# Shaping a minibinder for a MarR-type protein

The target is an HTH marR-type domain-containing protein from Thermomonosporaceae.

Target sequence: MPGPERAEMVEELRSALQRSTMFTVLLHHATAAKAGLNVTDAQCINALSLDGPQTPGRLAQLMGITTGGAITAVIDRLEKAGYVRRSPDPDDRRRVIIEVVPEALARFGAYFEPIGHSFAEIVGGYDDERLGFLLDWLRDNNARMPGVIEEVRRLP

Starting binder sequence: GKEFKKEFKKQKKEFEKLLKEADKKGLRKNKKVRKVISQIRFLENYAIQYLKRKGKGYSEEDIFKFLNKKLDELKKLLK

A model of the two together, with the target as the first chain:
Amino acid sequence: MPGPERAEMVEELRSALQRSTMFTVLLHHATAAKAGLNVTDAQCINALSLDGPQTPGRLAQLMGITTGGAITAVIDRLEKAGYVRRSPDPDDRRRVIIEVVPEALARFGAYFEPIGHSFAEIVGGYDDERLGFLLDWLRDNNARMPGVIEEVRRLP
Amino acid sequence: GKEFKKEFKKQKKEFEKLLKEADKKGLRKNKKVRKVISQIRFLENYAIQYLKRKGKGYSEEDIFKFLNKKLDELKKLLK
């Protein structure tokens, strides 16, 4: 069993993931700037895009620690900018649901066409077996990440 | 609702057909085509999340309307 070659491959993978994360942060800053938004507000749109309409409390939870203090301030800015709207929760009229305005979501989504194109070129060269492995790995990693984030928050 | 789910499934099939057409015509690299594809993908993903939440929100009709609008735009760009 070639332990040194495996160890080198794992180290290279760790480094590649770290660099990929750095680029993802830079990408989100670039798209937020194009939309005229700070990163926190753009992240709220991303959360709604990924998970659909949410209560403010769930949005705050999904976004983790926000420096703006209250999720309400983020929602107010986005509503004023035309990106989101408040609607009564049909199951509980005391609660509101935050949802994106579809026209604004389409305009926001246009700023992601370069990464969408790049993704399509990369995966276009993969067969189904490699795609399945990549998808499984991402699902596994995404399932673990909330726990990892919480563990970091508990560090001294 | 049930009608939104049926229409969304129909719209997804139309998008897949248009993507294949764009590939055949060599238009997947065209900047206007790329922009509209990205817009459709964002709207589709949001619509999927509505279906998973059983339509908890009031954007259902708007999502459907804008998806159709963007599919029509893509169709025009491919002609």

Nothing here is measured: the structures and the effects of mutations alike come from a structure prediction model.

## The binder's second helix

What does Q39->H, in the binder's second helix, do to the starting design? It is predicted to diminish binding sharply. Q39 rests against target A106 and A110 and hydrogen-bonds to the backbone of A106, whereas with histidine the model cannot place the binder reliably. A rigid ring may fit this stretch of target helix less well than a flexible chain.

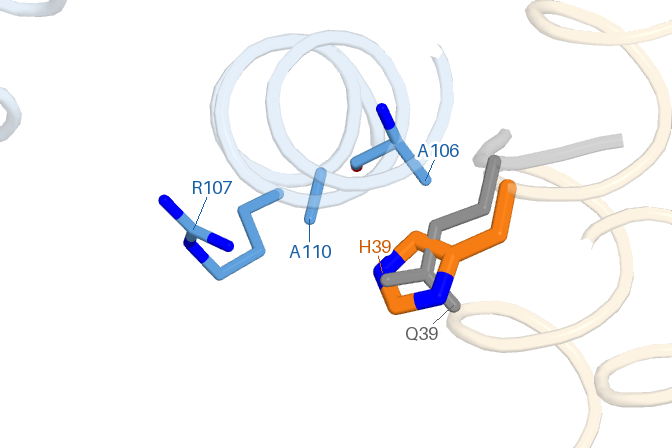
Q39->H beside target A106, R107 and A110, with the old side chain in gray, the new one in orange and target residues in blue. These views use one predicted model apiece and draw its polar contacts as dashes; some don't hold up in repeat predictions, and the text doesn't count them.

Does swapping leucine for its isomer, L43->I, matter? Yes, predicted affinity is lower than for the starting design. L43 touches target P102 and A106, while I43 keeps A106 and loses P102. Isoleucine branches closer to the backbone, so it probably puts its bulk in a less useful place.

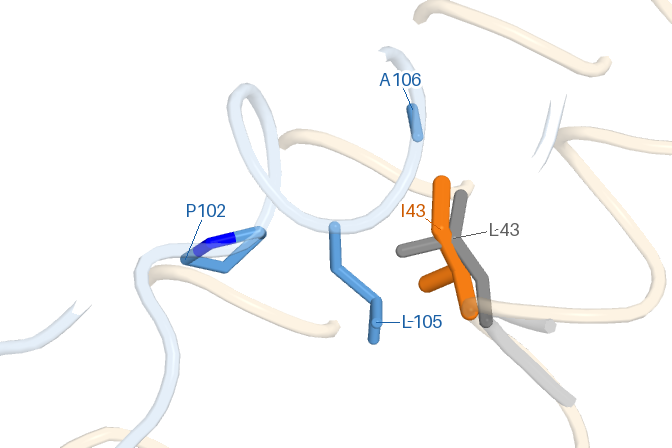
L43->I near target P102, L105 and A106.

What about exchanging one positive charge for another with R34->K? This candidate is far less likely to bind, by the model. Like arginine, lysine lies against target E113 and H117 and forms a salt bridge with E113. Binder S38 loses its hydrogen bond to the E113 backbone, but the contacts do not explain so large a drop.

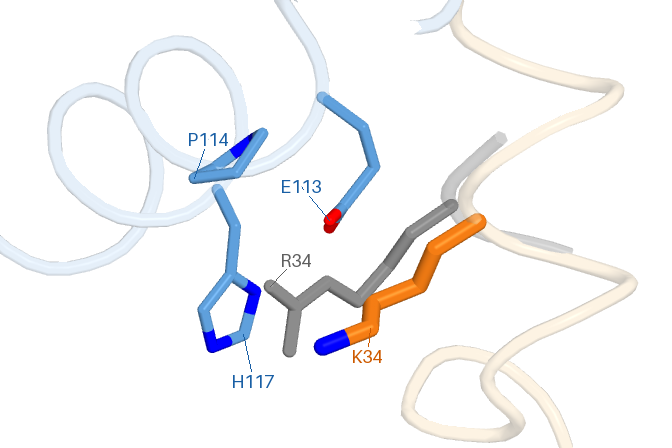
R34->K with target E113, P114 and H117.

## The second helix and its neighbors

How does the binder respond to R28->E + F66->Y, in a loop and the third helix respectively? The pair is predicted to be neutral, and neither mutation is kept. R28 only grazes target H117 and A120, and E28 makes no lasting contact. Y66 preserves the ring's contacts with target P102 and E103 and adds a hydrogen bond to E103. Binder Q49 and Y50 lose hydrogen bonds, so gains and losses may cancel.

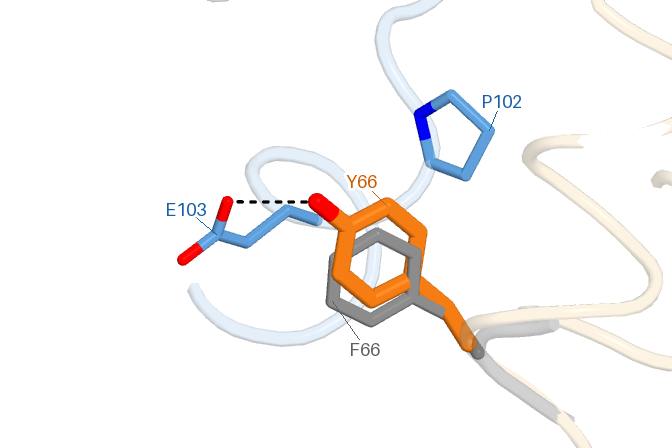
F66->Y next to target P102 and E103.

What follows from K35->L + Y46->F, both in the second helix? Predicted affinity is much lower. L35 touches target A110, as lysine does. Y46 nestles among target L48, G52, P53, V100 and L105 and hydrogen-bonds to the V100 backbone, but F46 retains only L105. The tyrosine hydroxyl may hold the ring in place, although the mutation at 35 could share the blame.

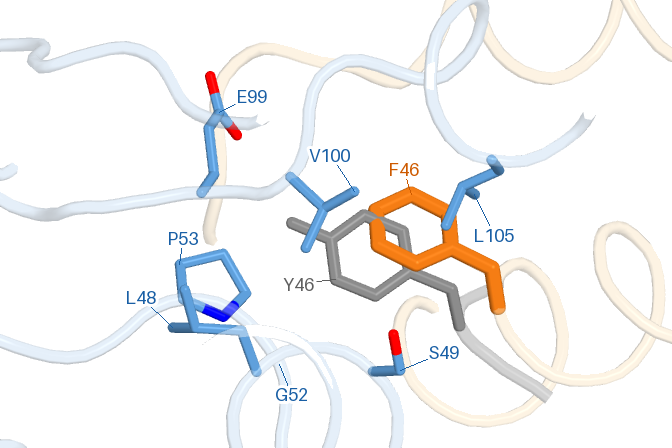
Y46->F among target L48, G52, P53, V100 and L105.

Can one hydrophobic side chain grow while another shrinks, as in L43->F + I63->V? The combination is predicted to be strongly deleterious. Binder L43 and I63 converge on target P102 from the second and third helices, and the mutant yields no dependable complex. The ring may crowd the site or valine may leave a gap, and this candidate cannot separate the two.

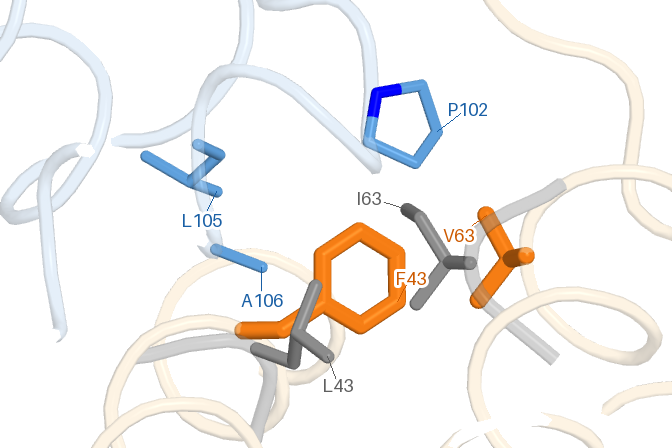
L43->F + I63->V around target P102, L105 and A106.

How does methionine fare in the second helix with Q39->M? Predicted affinity is about the same, so the starting design stays. M39 still lies on target A106 and A110, without glutamine's hydrogen bond to the A106 backbone. Set beside histidine, this suggests that a flexible, unbranched shape matters more here than that bond. Binder S38, Q49 and Y50 also give up hydrogen bonds at no evident net cost.

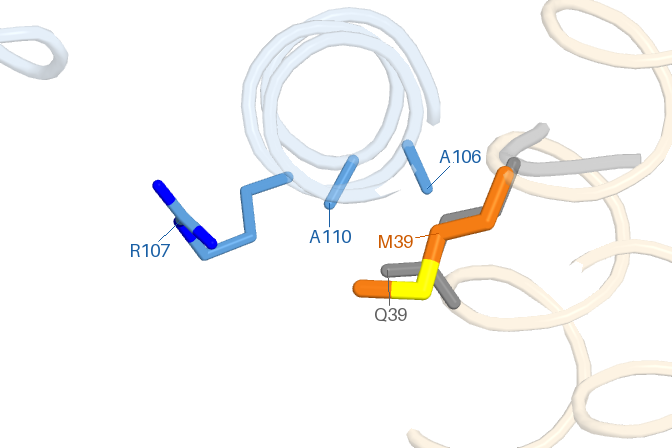
Q39->M beside target A106, R107 and A110.

What happens when a charge reversal accompanies an aromatic ring in K35->E + L43->F? By the model, the candidate is much less likely to bind. In the starting design, K35 meets target A110 and L43 meets target P102 and A106; after mutation, no convincing bound arrangement emerges. Both candidates carrying F43 behave this way, which casts suspicion on its bulk without isolating it.

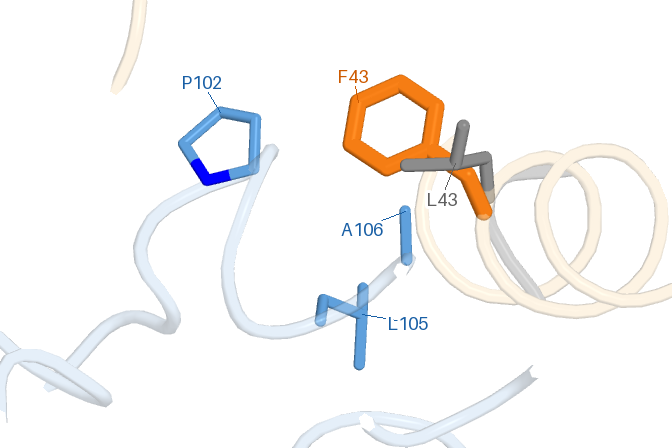
L43->F with target P102, L105 and A106.

Suppose a lysine and an aromatic ring trade places, through K35->F + Y46->K? This is predicted to diminish binding greatly. The binder's placement becomes uncertain, so the new contacts cannot be read. Lysine is plausibly a poor substitute for tyrosine against nonpolar target L48, V100 and L105, and a ring at 35, beside target A110, may add trouble of its own.

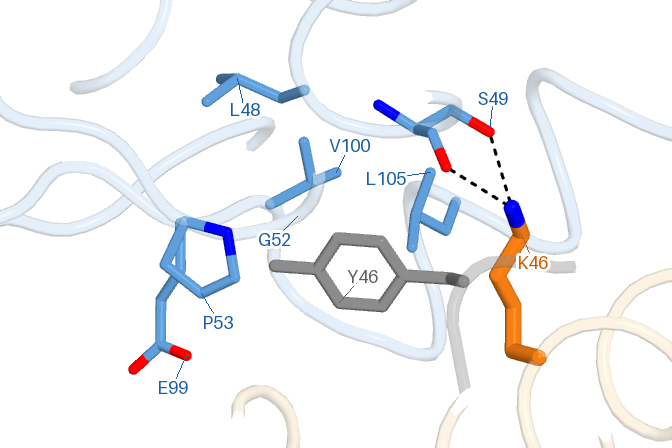
Y46->K among target L48, G52, P53, V100 and L105.

What does proline do in the second helix, with R34->P? It is predicted to be deleterious. P34 still touches target E113 but loses the salt bridge and the contact with target H117. Curiously, the penalty is smaller than for lysine, which keeps both, so charge alone cannot account for the preference for arginine.

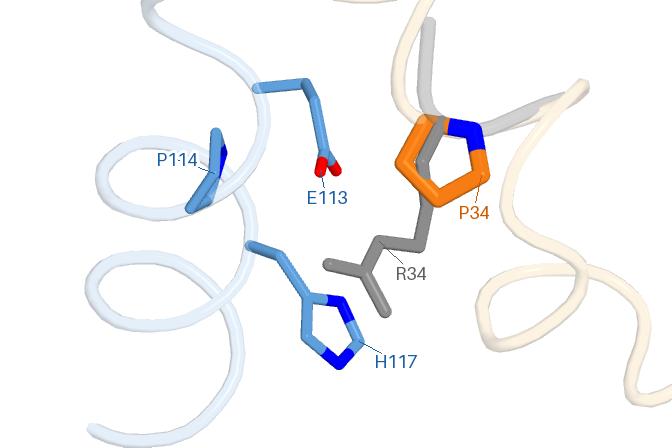
R34->P near target E113, P114 and H117.

## The target surface around S49 and G109

How do F42->K + N45->S, midway along the binder's second helix, affect the design? Predicted affinity is lower. F42 covers target L105, F108, G109 and F112, while K42 misses the phenylalanines. N45 hydrogen-bonds to the backbone of target S49, which the shorter serine scarcely reaches. Either loss could contribute.

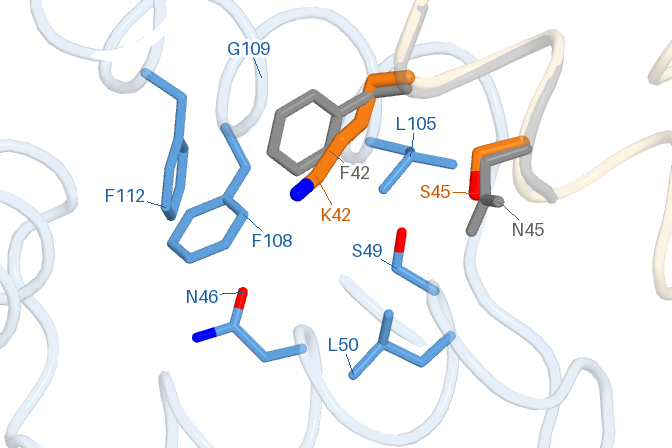
F42->K + N45->S with target S49, L105, F108, G109 and F112.

And what if position 42 changes alone, as F42->Q? The binder is less likely to bind, by the model. Glutamine stays against target G109 and finds a hydrogen bond to target S49, but lets go of L105, F108 and F112. A new polar contact apparently does not repay the loss of a ring on this hydrophobic patch.

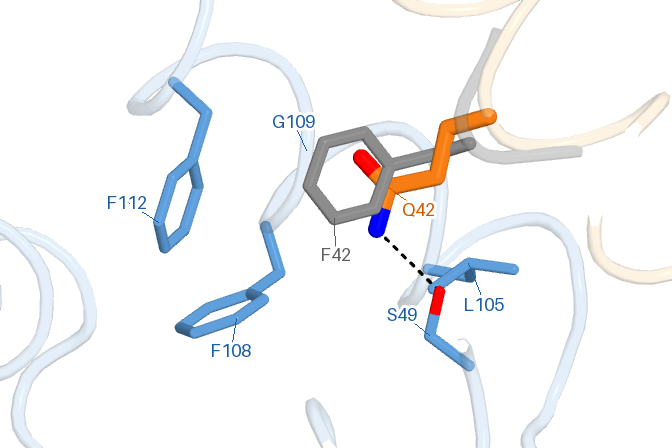
F42->Q beside target S49, L105, F108, G109 and F112.

What comes of placing the largest side chain on the second helix with K35->W? The mutation is predicted to be severely deleterious. Tryptophan keeps lysine's contact with target A110 and adds Y111, but the binder shifts, and its S38 and Q39 lose their hydrogen bonds to the target backbone at G109, E113 and A106. The extra bulk seems to unseat the helix.

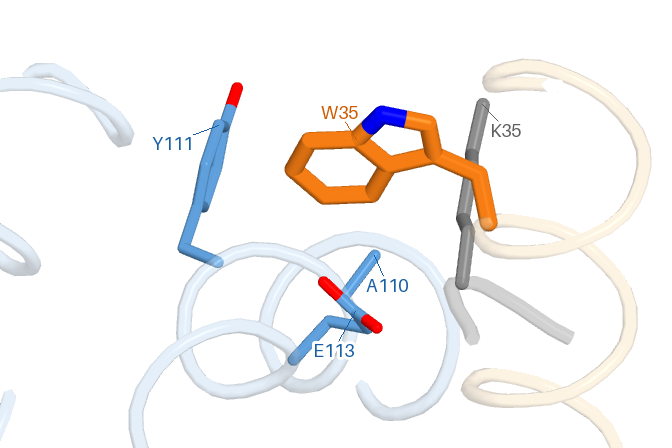
K35->W near target A110, Y111 and E113.

How does histidine at 39 behave alongside an acid farther along the helix, in Q39->H + Q49->D? Predicted affinity is far lower, and the starting sequence remains the best design so far. Q49 normally lies along target L50, D51 and G52 and hydrogen-bonds to the L50 backbone, but the model finds no trustworthy position for this mutant. Aspartate might repel target D51, though H39 is already enough to give such a result.

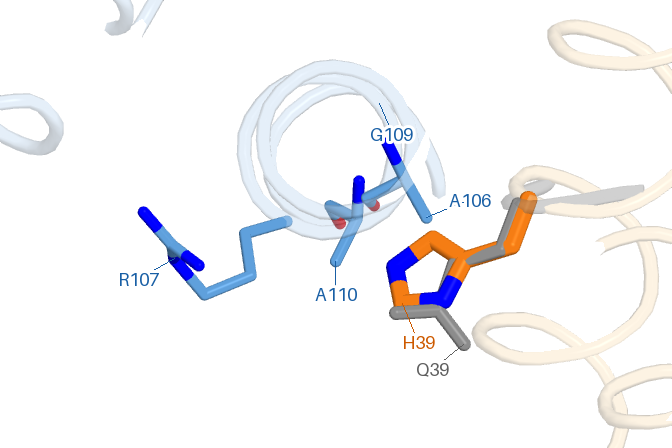
Q39->H, with the candidate laid onto the earlier design's pose, beside target A106, R107, G109 and A110.

## The binder's third helix and the loop before it

What is the effect of an aromatic ring in the third helix, K70->Y? It is predicted to boost binding, and this candidate becomes the best design so far. Lysine hardly reaches target A106, whereas tyrosine settles against it, probably covering the alanine's methyl group with its flat face. The gain comes even though binder S38 and Q49 lose hydrogen bonds to the target backbone; binder Y58 acquires one to target P88.

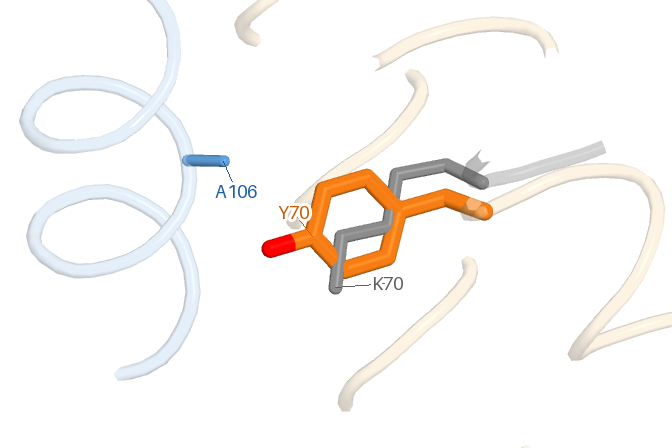
K70->Y next to target A106.

With Y70 in place, what if two rings give way to small polar residues, Y58->S + F66->T? Predicted affinity is higher again, and both mutations are carried forward. In the loop, Y58 contacts target R85, S87, P88 and E99, while S58 merely brushes R85 and E99. F66 rests on target E103 in this background, but T66 sits on P102, and binder Y70 now touches E103 and hydrogen-bonds to it. Threonine may make room for Y70, although neither mutation can be credited separately.

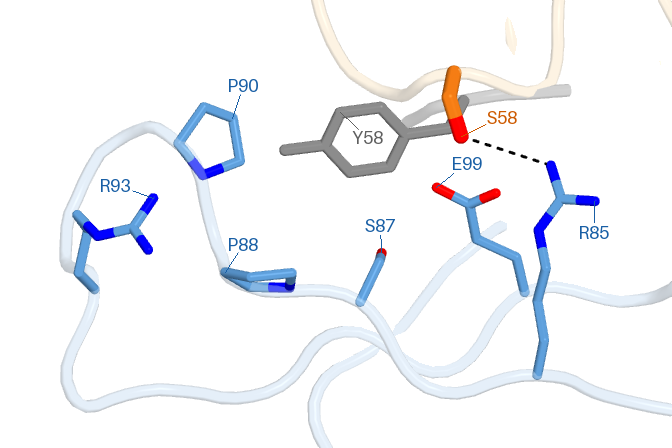
Y58->S with target R85, S87, P88 and E99.

Does removing a charge from the third helix, D62->A, change anything? The mutation is predicted to be neutral and is not kept. Alanine maintains aspartate's contact with target P102 but loses the salt bridge to target R85. That charge pair seems to add little, as is common where water competes for both partners.

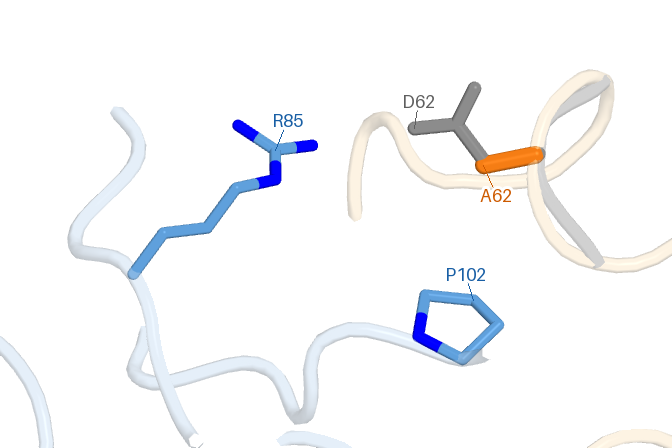
D62->A near target R85 and P102.

## The target surface around L48 and D51

How do non-aromatic hydrophobic residues perform in the second helix, with F42->M + Y46->I? Together they are predicted to diminish binding relative to the best design so far. M42 keeps target L105, G109 and F112 but loses F108. I46 keeps target V100 and L105 while giving up L48, G52, P53 and the hydrogen bond to V100. Binder Q49 and Y50 regain hydrogen bonds, yet these apparently cannot replace one or both rings.

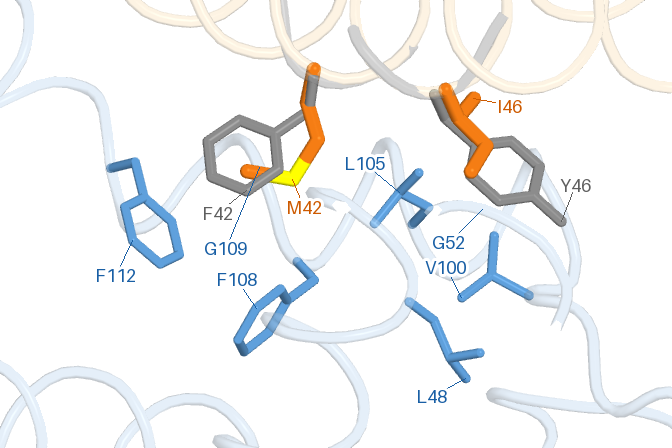
F42->M + Y46->I among target L48, V100, L105, F108 and F112.

What about adding positive charge to the second and third helices with Q49->R + Y70->K? By the model, this candidate is less likely to bind, so it is set aside. R49 touches target L50 and D51, as glutamine does, and adds a hydrogen bond to the L50 backbone. K70 loses tyrosine's hold on target E103 and only skims A106. That reversal is the likelier cause, given the earlier result for K70->Y alone.

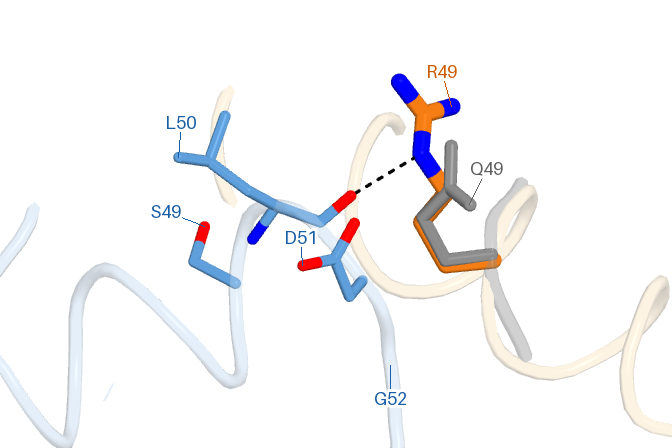
Q49->R beside target S49, L50, D51 and G52.

## The interface as a whole

The best design overall carries Y58->S + F66->T + K70->Y. Its predicted affinity is far higher than that of the starting design, and the model is confident in its interface.

Final binder sequence: GKEFKKEFKKQKKEFEKLLKEADKKGLRKNKKVRKVISQIRFLENYAIQYLKRKGKGSSEEDIFKTLNKYLDELKKLLK

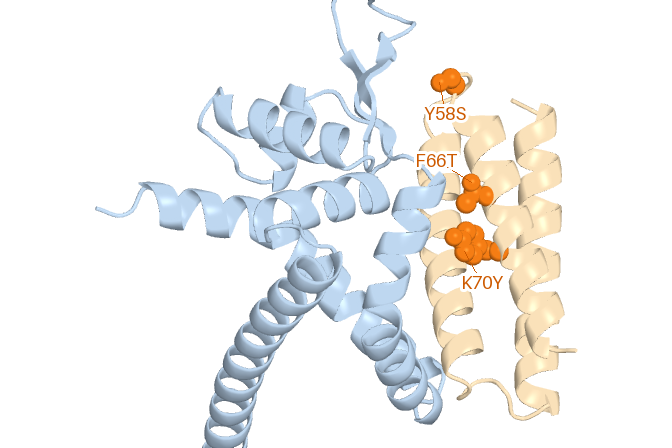
The final complex, with the target in pale blue, the binder in pale orange and the side chains that differ from the start as orange spheres.

What, then, does this target want from a binder? The predictions favor a closely fitted hydrophobic center on the second helix: F42 against target L105, F108 and F112, L43 across target P102 and A106, and Y46 reaching the backbone of target V100. Single mutations support F42 and L43, while the case for Y46 rests on paired ones. Nearby, the model prefers arginine at binder position 34, does best with lysine among the residues tried at 35, and accepts a flexible glutamine or methionine at 39.

On the binder's third helix, the predictions favor tyrosine at 70, lying on target A106 and bonding to E103, together with the small pair of T66 and loop residue S58. The salt bridge made by binder D62 appears dispensable.

The predictions argue against rings at binder positions 35 and 39, lysine or proline at 34, polar residues at 42, early branching or extra bulk at 43, and replacing Y46. They also counsel against judging a mutation by the hydrogen bonds it adds, since on this surface predicted affinity seems to depend more on how well the side chains fit.